# Reading mutations in a minibinder for fatty acid-binding protein 10b

The target is fatty acid-binding protein 10b, liver basic, from Cypriniformes.

Target sequence: MAVDFNGSWKLYEQENAEEFLRALSAPEHYIRMLQEVRPVTVIRQQGEEFSISVQTALRSNTNTFRIGTESEFTTLDGQKINATARLIDGKIVIESEKFTHVRELRDGEMLETLTAGHVTFIRRSRRI

Starting minibinder: MITQEEFLRILERLERPFIANVRRIAGGLATRALDQLAFQKFEEEALRAGFTPEEVERMFRRFSRGLQ

Backbone model:
Amino acid sequence: MAVDFNGSWKLYEQENAEEFLRALSAPEHYIRMLQEVRPVTVIRQQGEEFSISVQTALRSNTNTFRIGTESEFTTLDGQKINATARLIDGKIVIESEKFTHVRELRDGEMLETLTAGHVTFIRRSRRI
Amino acid sequence: MITQEEFLRILERLERPFIANVRRIAGGLATRALDQLAFQKFEEEALRAGFTPEEVERMFRRFSRGLQ
Repeated sequence: MAVDFNGSWKLYEQENAEEFLRALSAPEHYIRMLQEVRPVTVIRQQGEEFSISVQTALRSNTNTFRIGTESEFTTLDGQKINATARLIDGKIVIESEKFTHVRELRDGEMLETLTAGHVTFIRRSRRI
Repeated sequence: MITQEEFLRILERLERPFIANVRRIAGGLATRALDQLAFQKFEEEALRAGFTPEEVERMFRRFSRGLQ
């Protein structure tokens, strides 16, 4: 069963966003704002190498990584972090002590599960 | 009649505390996962307020430097 993440993915649904953001002490305006944003994520996959670009009106923030190799990721506020992505049961898993991001395909759609502590935030995107 | 400096102060007042809290509670990886969505909205608001793309990029560069 080959898993192919290639494509452009439009976010159409978010679950538990409010509870997740409150657990991170997000202000109310952020909770409302996050529910309004529907980005497109462009994924290019070639073997174990991935390029994931989140597109906004002015920018395309691209992160490139290879499964199993420590990679440097840059946040929009300019901070640098190191992480290693793994493939587990066809899912792309990036995790740290306090946070886990799982990206997977289900029924032709992309599901992202973000976990911080006991709270889980789910994002669903459709191929466009 | 908002200036670049005033808009940047608003961005600093709203974004920096949230980013700091996420980083403190859930780490830098969580910050990366969330901040692109927040900045997309501010990008749209800046363009609607009449700033040029070049001005918006300059404001974000200043914001990034201020966090380091």

All structures and outcomes here are predicted, and none rests on a measurement.

## 1. Mutant L14->Y, A30->Y, P53->M, E57->V

Q: With the starting design as the baseline, what do L14->Y, A30->Y, P53->M and E57->V do?

A: They are predicted to diminish binding. In the baseline, binder L14 (helix 1) touches target H29, binder A30 (helix 2) meets target F99, and binder P53 and E57 (helix 3) rest on target loop residues L58 and R59. The mutant cannot be placed reliably, so its contacts are unknown.

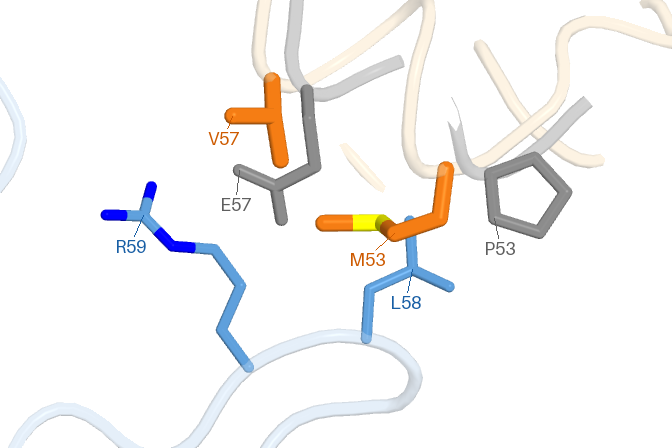
P53->M and E57->V near target L58 and R59, with old side chains gray, new ones orange and target residues blue. Here and below, any dashes link polar atoms that lie close in one sampled model; only those that persist from model to model count as bonds in the text.

## 2. Mutant E15->D, A30->L, Q36->I, E43->M

Q: How do E15->D, A30->L, Q36->I and E43->M fare?

A: The mutant scores below the baseline. Binder E15 normally hydrogen-bonds to target Y30, and binder E43 to target T56 and the backbone of A57 and L58. No dependable pose emerges, but aspartate may fall short of its partner, and methionine cannot replace a carboxylate's hydrogen bonds.

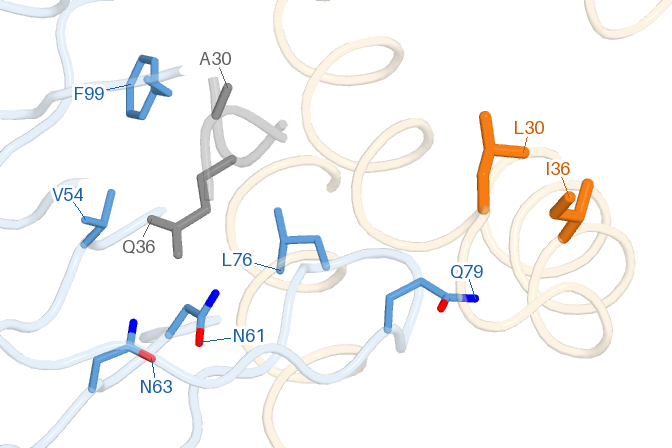
Q36->I and A30->L with target V54, N61, L76 and F99.

## 3. Mutant D35->N, A38->G

Q: What follows from D35->N and A38->G in helix 2?

A: The pair is predicted to diminish binding. Binder D35 hydrogen-bonds to the backbone of target L76, close to the negative target D77, so a neutral amide might seem helpful. Glycine, however, removes the methyl group that meets target Y30 and may loosen the helix. The uncertain model cannot separate these effects.

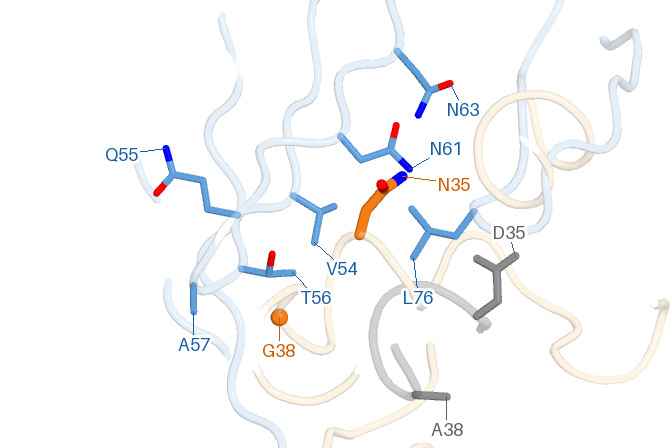
D35->N and A38->G with target V54, T56, N61 and L76.

## 4. Mutant A30->R, R32->V

Q: What happens with A30->R and R32->V?

A: The mutant scores below the baseline and has no trustworthy pose. Binder R32 originally lies against target strand residues N63, F73, T75 and I81. Valine may be too short to span them, while arginine may be too bulky for the alanine's place beside target F99.

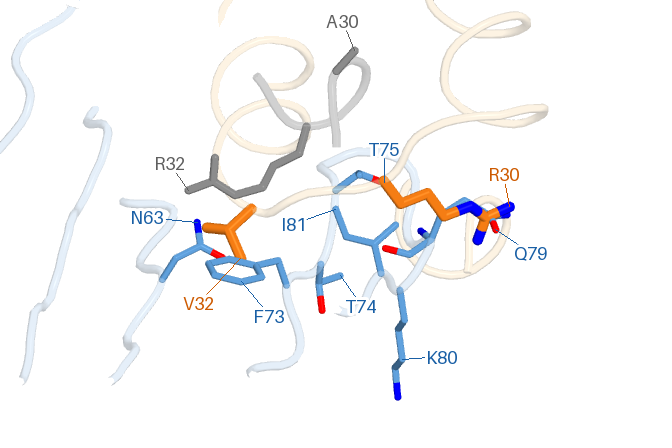
R32->V and A30->R with target N63, F73, T75 and I81.

## 5. Mutant L14->F, A30->F, L47->E, P53->R

Q: Where do L14->F, A30->F, L47->E and P53->R leave the design?

A: It scores below the baseline. Binder L47 and P53 both touch target L58, and charged replacements probably suit that leucine poorly. Binder position 30 also grows again. With the new placement unresolved, either could be responsible.

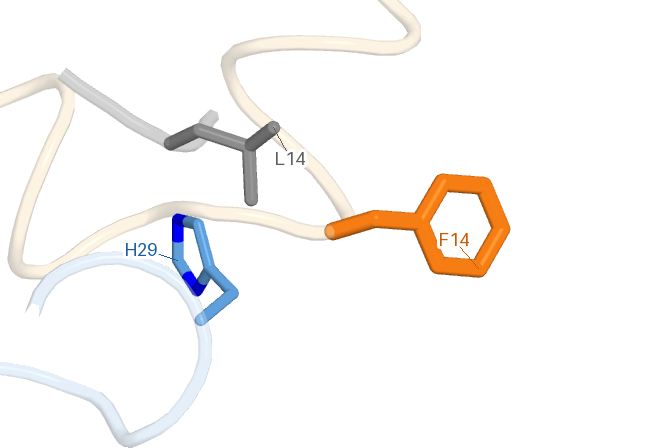
L14->F beside target H29.

## 6. Mutant A30->L, R32->F

Q: What is the effect of pairing A30->L with R32->F?

A: The pair is predicted to diminish binding, so the starting design remains the baseline. The original residues face target F99 and F73, respectively, which look like natural partners for hydrophobic groups. Yet the mutant has no convincing pose, perhaps because the new shapes do not fit.

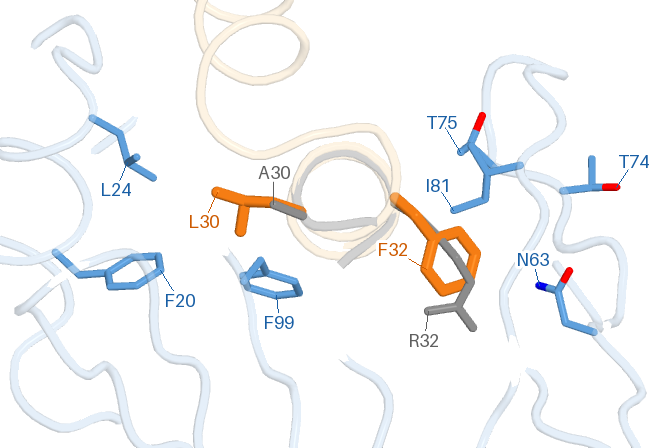
R32->F and A30->L with target N63, T75, I81 and F99.

## 7. Mutant I19->R, R32->H

Q: How does the design respond to I19->R and R32->H?

A: It scores far above the baseline, and both mutations carry forward. Binder I19 merely touched target D77, whereas R19 adds a salt bridge. Binder H32 keeps the arginine's contact with target F73 and gains a hydrogen bond to target N63. Nearby, binder Q36 gains a hydrogen bond to target N61, though binder R24 loses its backbone bond to target K98. Both mutations plausibly help by giving a polar target residue a partner, but neither is tested alone.

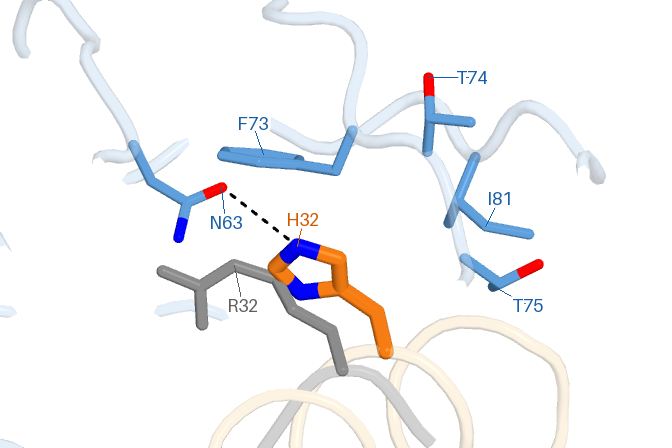
R32->H among target N63, F73, T75 and I81.

## 8. Mutant L14->P, V56->I

Q: What do L14->P and V56->I do to this baseline?

A: They are predicted to diminish binding sharply. Binder L14 contacts target H29, and binder V56 contacts target L58; their replacements cannot be located with confidence. Proline lacks the backbone NH that a helix relies on, so distortion of helix 1 is a reasonable suspect.

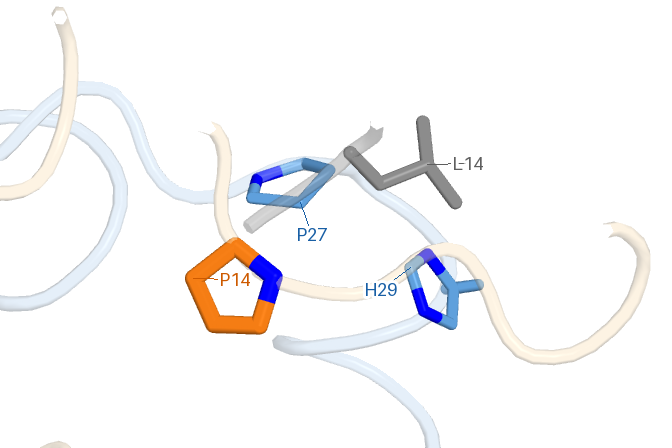
L14->P near target P27 and H29.

## 9. Mutant R23->P, E45->K

Q: What comes of R23->P together with E45->K?

A: The mutant scores far below the baseline, with no reliable placement. Binder R23 makes a salt bridge to target D77 and a hydrogen bond to target Q79, while binder E45 touches target M33. Proline can supply neither of the arginine's polar interactions and may also bend helix 1.

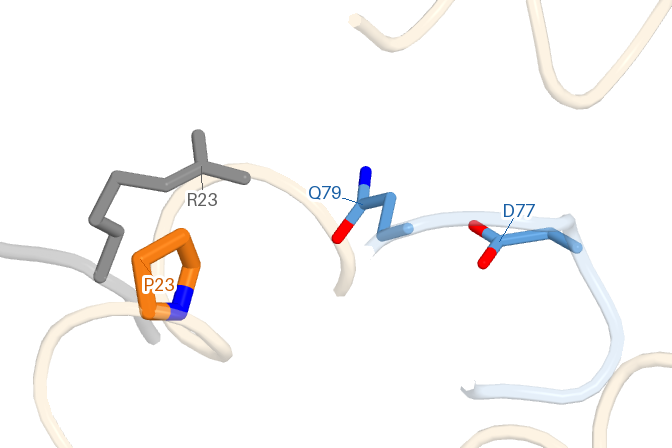
R23->P beside target D77 and Q79.

## 10. Mutant F39->E, E44->Y

Q: How do F39->E and E44->Y in helix 2 compare with the baseline?

A: They are predicted to boost binding, and both are kept. Binder F39 lay on a polar patch, target T56, R59, S60 and N61; E39 hydrogen-bonds to that N61 and touches target L76. Binder E44 only grazed target V37, whereas Y44 covers target R32, M33, E36 and V37. Each new side chain seems better matched to its surface, although binder Q36 gives up its own bond to target N61.

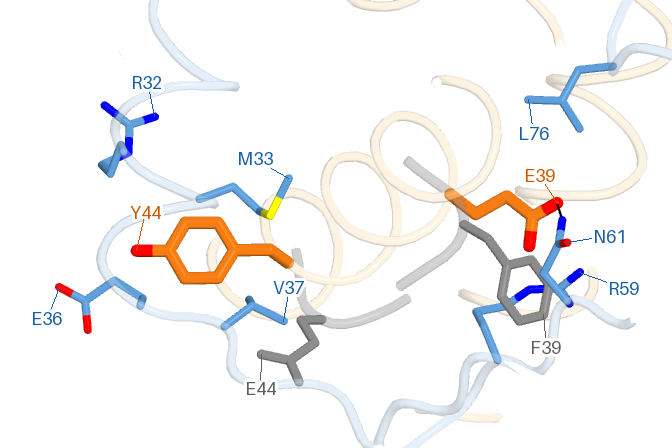
F39->E and E44->Y with target M33, E36, V37, N61 and L76.

## 11. Mutant A26->V, Q36->I, K41->I, E43->K

Q: What results from A26->V, Q36->I, K41->I and E43->K?

A: The set is predicted to diminish binding greatly. Binder E43 hydrogen-bonds to target T56 and the backbone of A57, L58 and R59. Lysine's side chain cannot accept such bonds, which may release this loop. Binder K41, against target H29, Y30 and M33, changes too, and the model is too uncertain to assign blame.

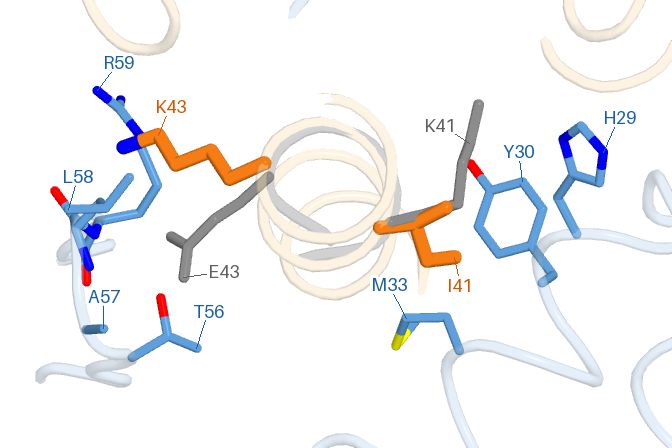
E43->K and K41->I with target Y30, M33, T56, L58 and R59.

## 12. Mutant L14->F, L37->V, L47->Y, E57->K

Q: How does a mutant carrying L14->F, L37->V, L47->Y and E57->K rank?

A: It scores far below the baseline and sits differently on the target. Binder L47 touched target L58, but Y47 meets target H29, Y30 and M33. The other mutated positions keep no steady contact, giving up packing on target P27, Y30 and M33 and a salt bridge to target R59. The tyrosine's new neighbors thus reflect a displaced binder.

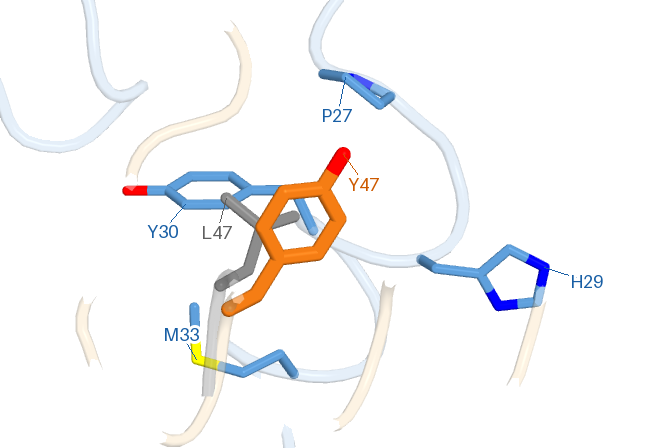
L47->Y with target P27, H29, Y30 and M33.

## 13. Mutant V22->F, R24->G, E39->D, E57->R

Q: What about V22->F, R24->G, E39->D and E57->R?

A: They are predicted to diminish binding steeply, leaving the pose in doubt. Phenylalanine may crowd target L24, which binder V22 touches, and glycine may weaken helix 1. Aspartate may not reach target N61 as binder E39 does, and E57->R turns a salt-bridge partner of target R59 into a like charge.

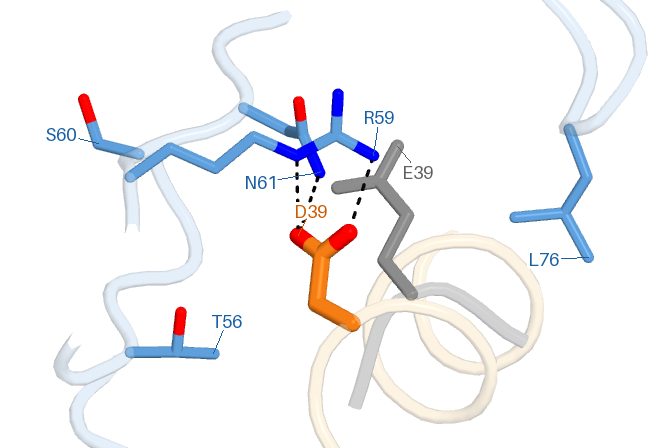
E39->D near target R59, N61 and L76.

## 14. Mutant N21->R, L29->E, A30->L, Y44->E

Q: Where do N21->R, L29->E, A30->L and Y44->E place the design?

A: It scores far below the baseline. Binder L29 nestles among target I81, A83, I94, E95, S96 and F99, a largely hydrophobic site where a carboxylate is probably costly. The mutant also removes binder N21, which bonds to the backbone of target L24, and the ring of binder Y44. Its own contacts cannot be modelled reliably.

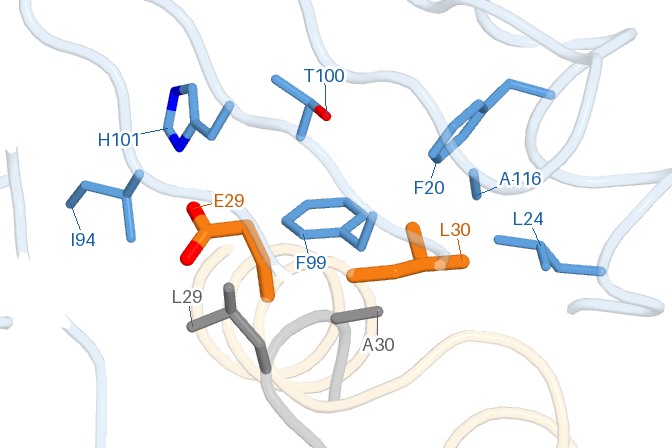
L29->E and A30->L with target F20, L24, I94 and F99.

## 15. Mutant L14->E, G28->N, T31->V, K41->R

Q: What do L14->E, G28->N, T31->V and K41->R bring?

A: The mutant scores above the baseline and replaces it. Binder G28 and T31 scarcely reached the target, whereas N28 rests on target I81 and V31 on target T75. Binder R41 retains the lysine's packing on target Y30 and M33 and adds a hydrogen bond to target H29. Binder E14 touches target P27, as leucine did. Closer packing and the new bond may share the credit.

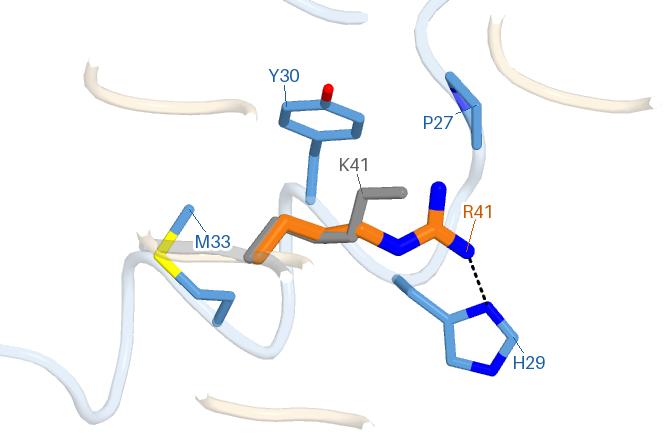
K41->R with target P27, H29, Y30 and M33.

## 16. Mutant I25->W, F60->V

Q: What is the outcome of I25->W with F60->V?

A: The mutant scores below the baseline. Binder W25 contacts target L24, just as isoleucine did. Binder F60 lay against target R59 and L76, but V60 only brushes R59. Binder E15 also shifts its hydrogen bond from target Y30 to H29. Lost packing may explain the decline, since tryptophan finds no new partner to compensate.

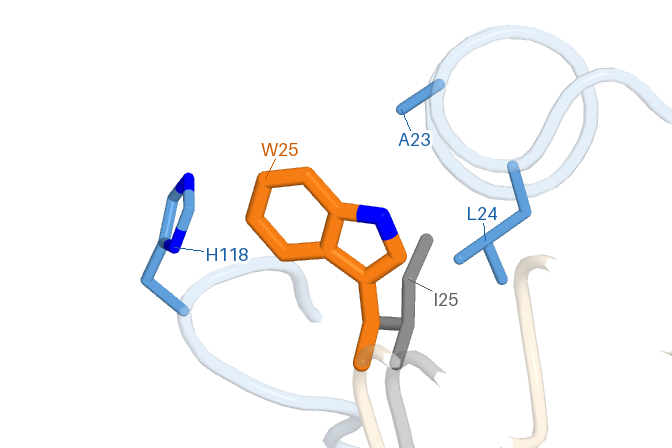
I25->W near target A23, L24 and H118.

## What this target wants from a binder

The best design is mutant 15, which scores far above the start. It carries L14->E, I19->R, G28->N, T31->V, R32->H, F39->E, K41->R and E44->Y.

Final sequence: MITQEEFLRILEREERPFRANVRRIAGNLAVHALDQLAEQRFEYEALRAGFTPEEVERMFRRFSRGLQ

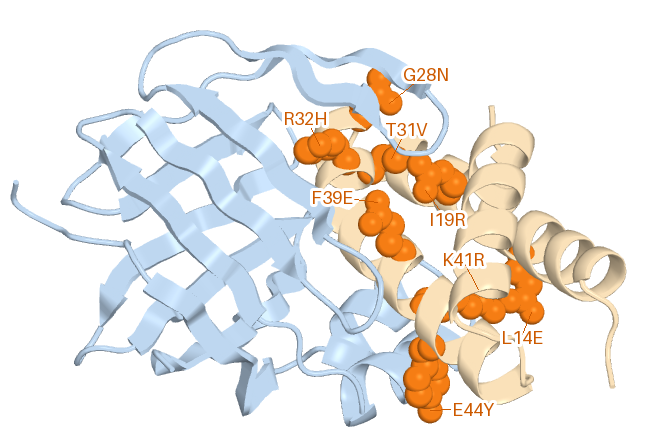
The whole final complex, with the target pale blue, the binder pale orange and side chains that differ from the start as orange spheres.

Because the mutations come in groups, preferences at single positions are inferences. In helix 1, the predictions favor arginines at binder positions 19 and 23 to pair with target D77, an aromatic F18 across target L24 to P27 and Y30, and a glutamate at binder position 15 to bond with target Y30.

Helix 2 carries much of the modelled interface. It favors hydrophobic binder L29 and small A30 beside target F99, with binder N28 and V31 against target I81 and T75. Hydrogen bonds link binder H32 to target N63, binder E39 to target N61, binder R41 to target H29, and binder E43 to the target's T56 to L58 loop. A broad aromatic at binder position 44 suits target M33, E36 and V37. Nonpolar binder L47, with P53 and V56 from helix 3, surrounds target L58, while binder F60 covers target R59 and L76.

The predictions disfavor mutants that enlarge binder A30, put proline into helix 1, charge binder positions 29 or 47, replace the carboxylate of binder E43, or set a positive binder residue 57 opposite target R59.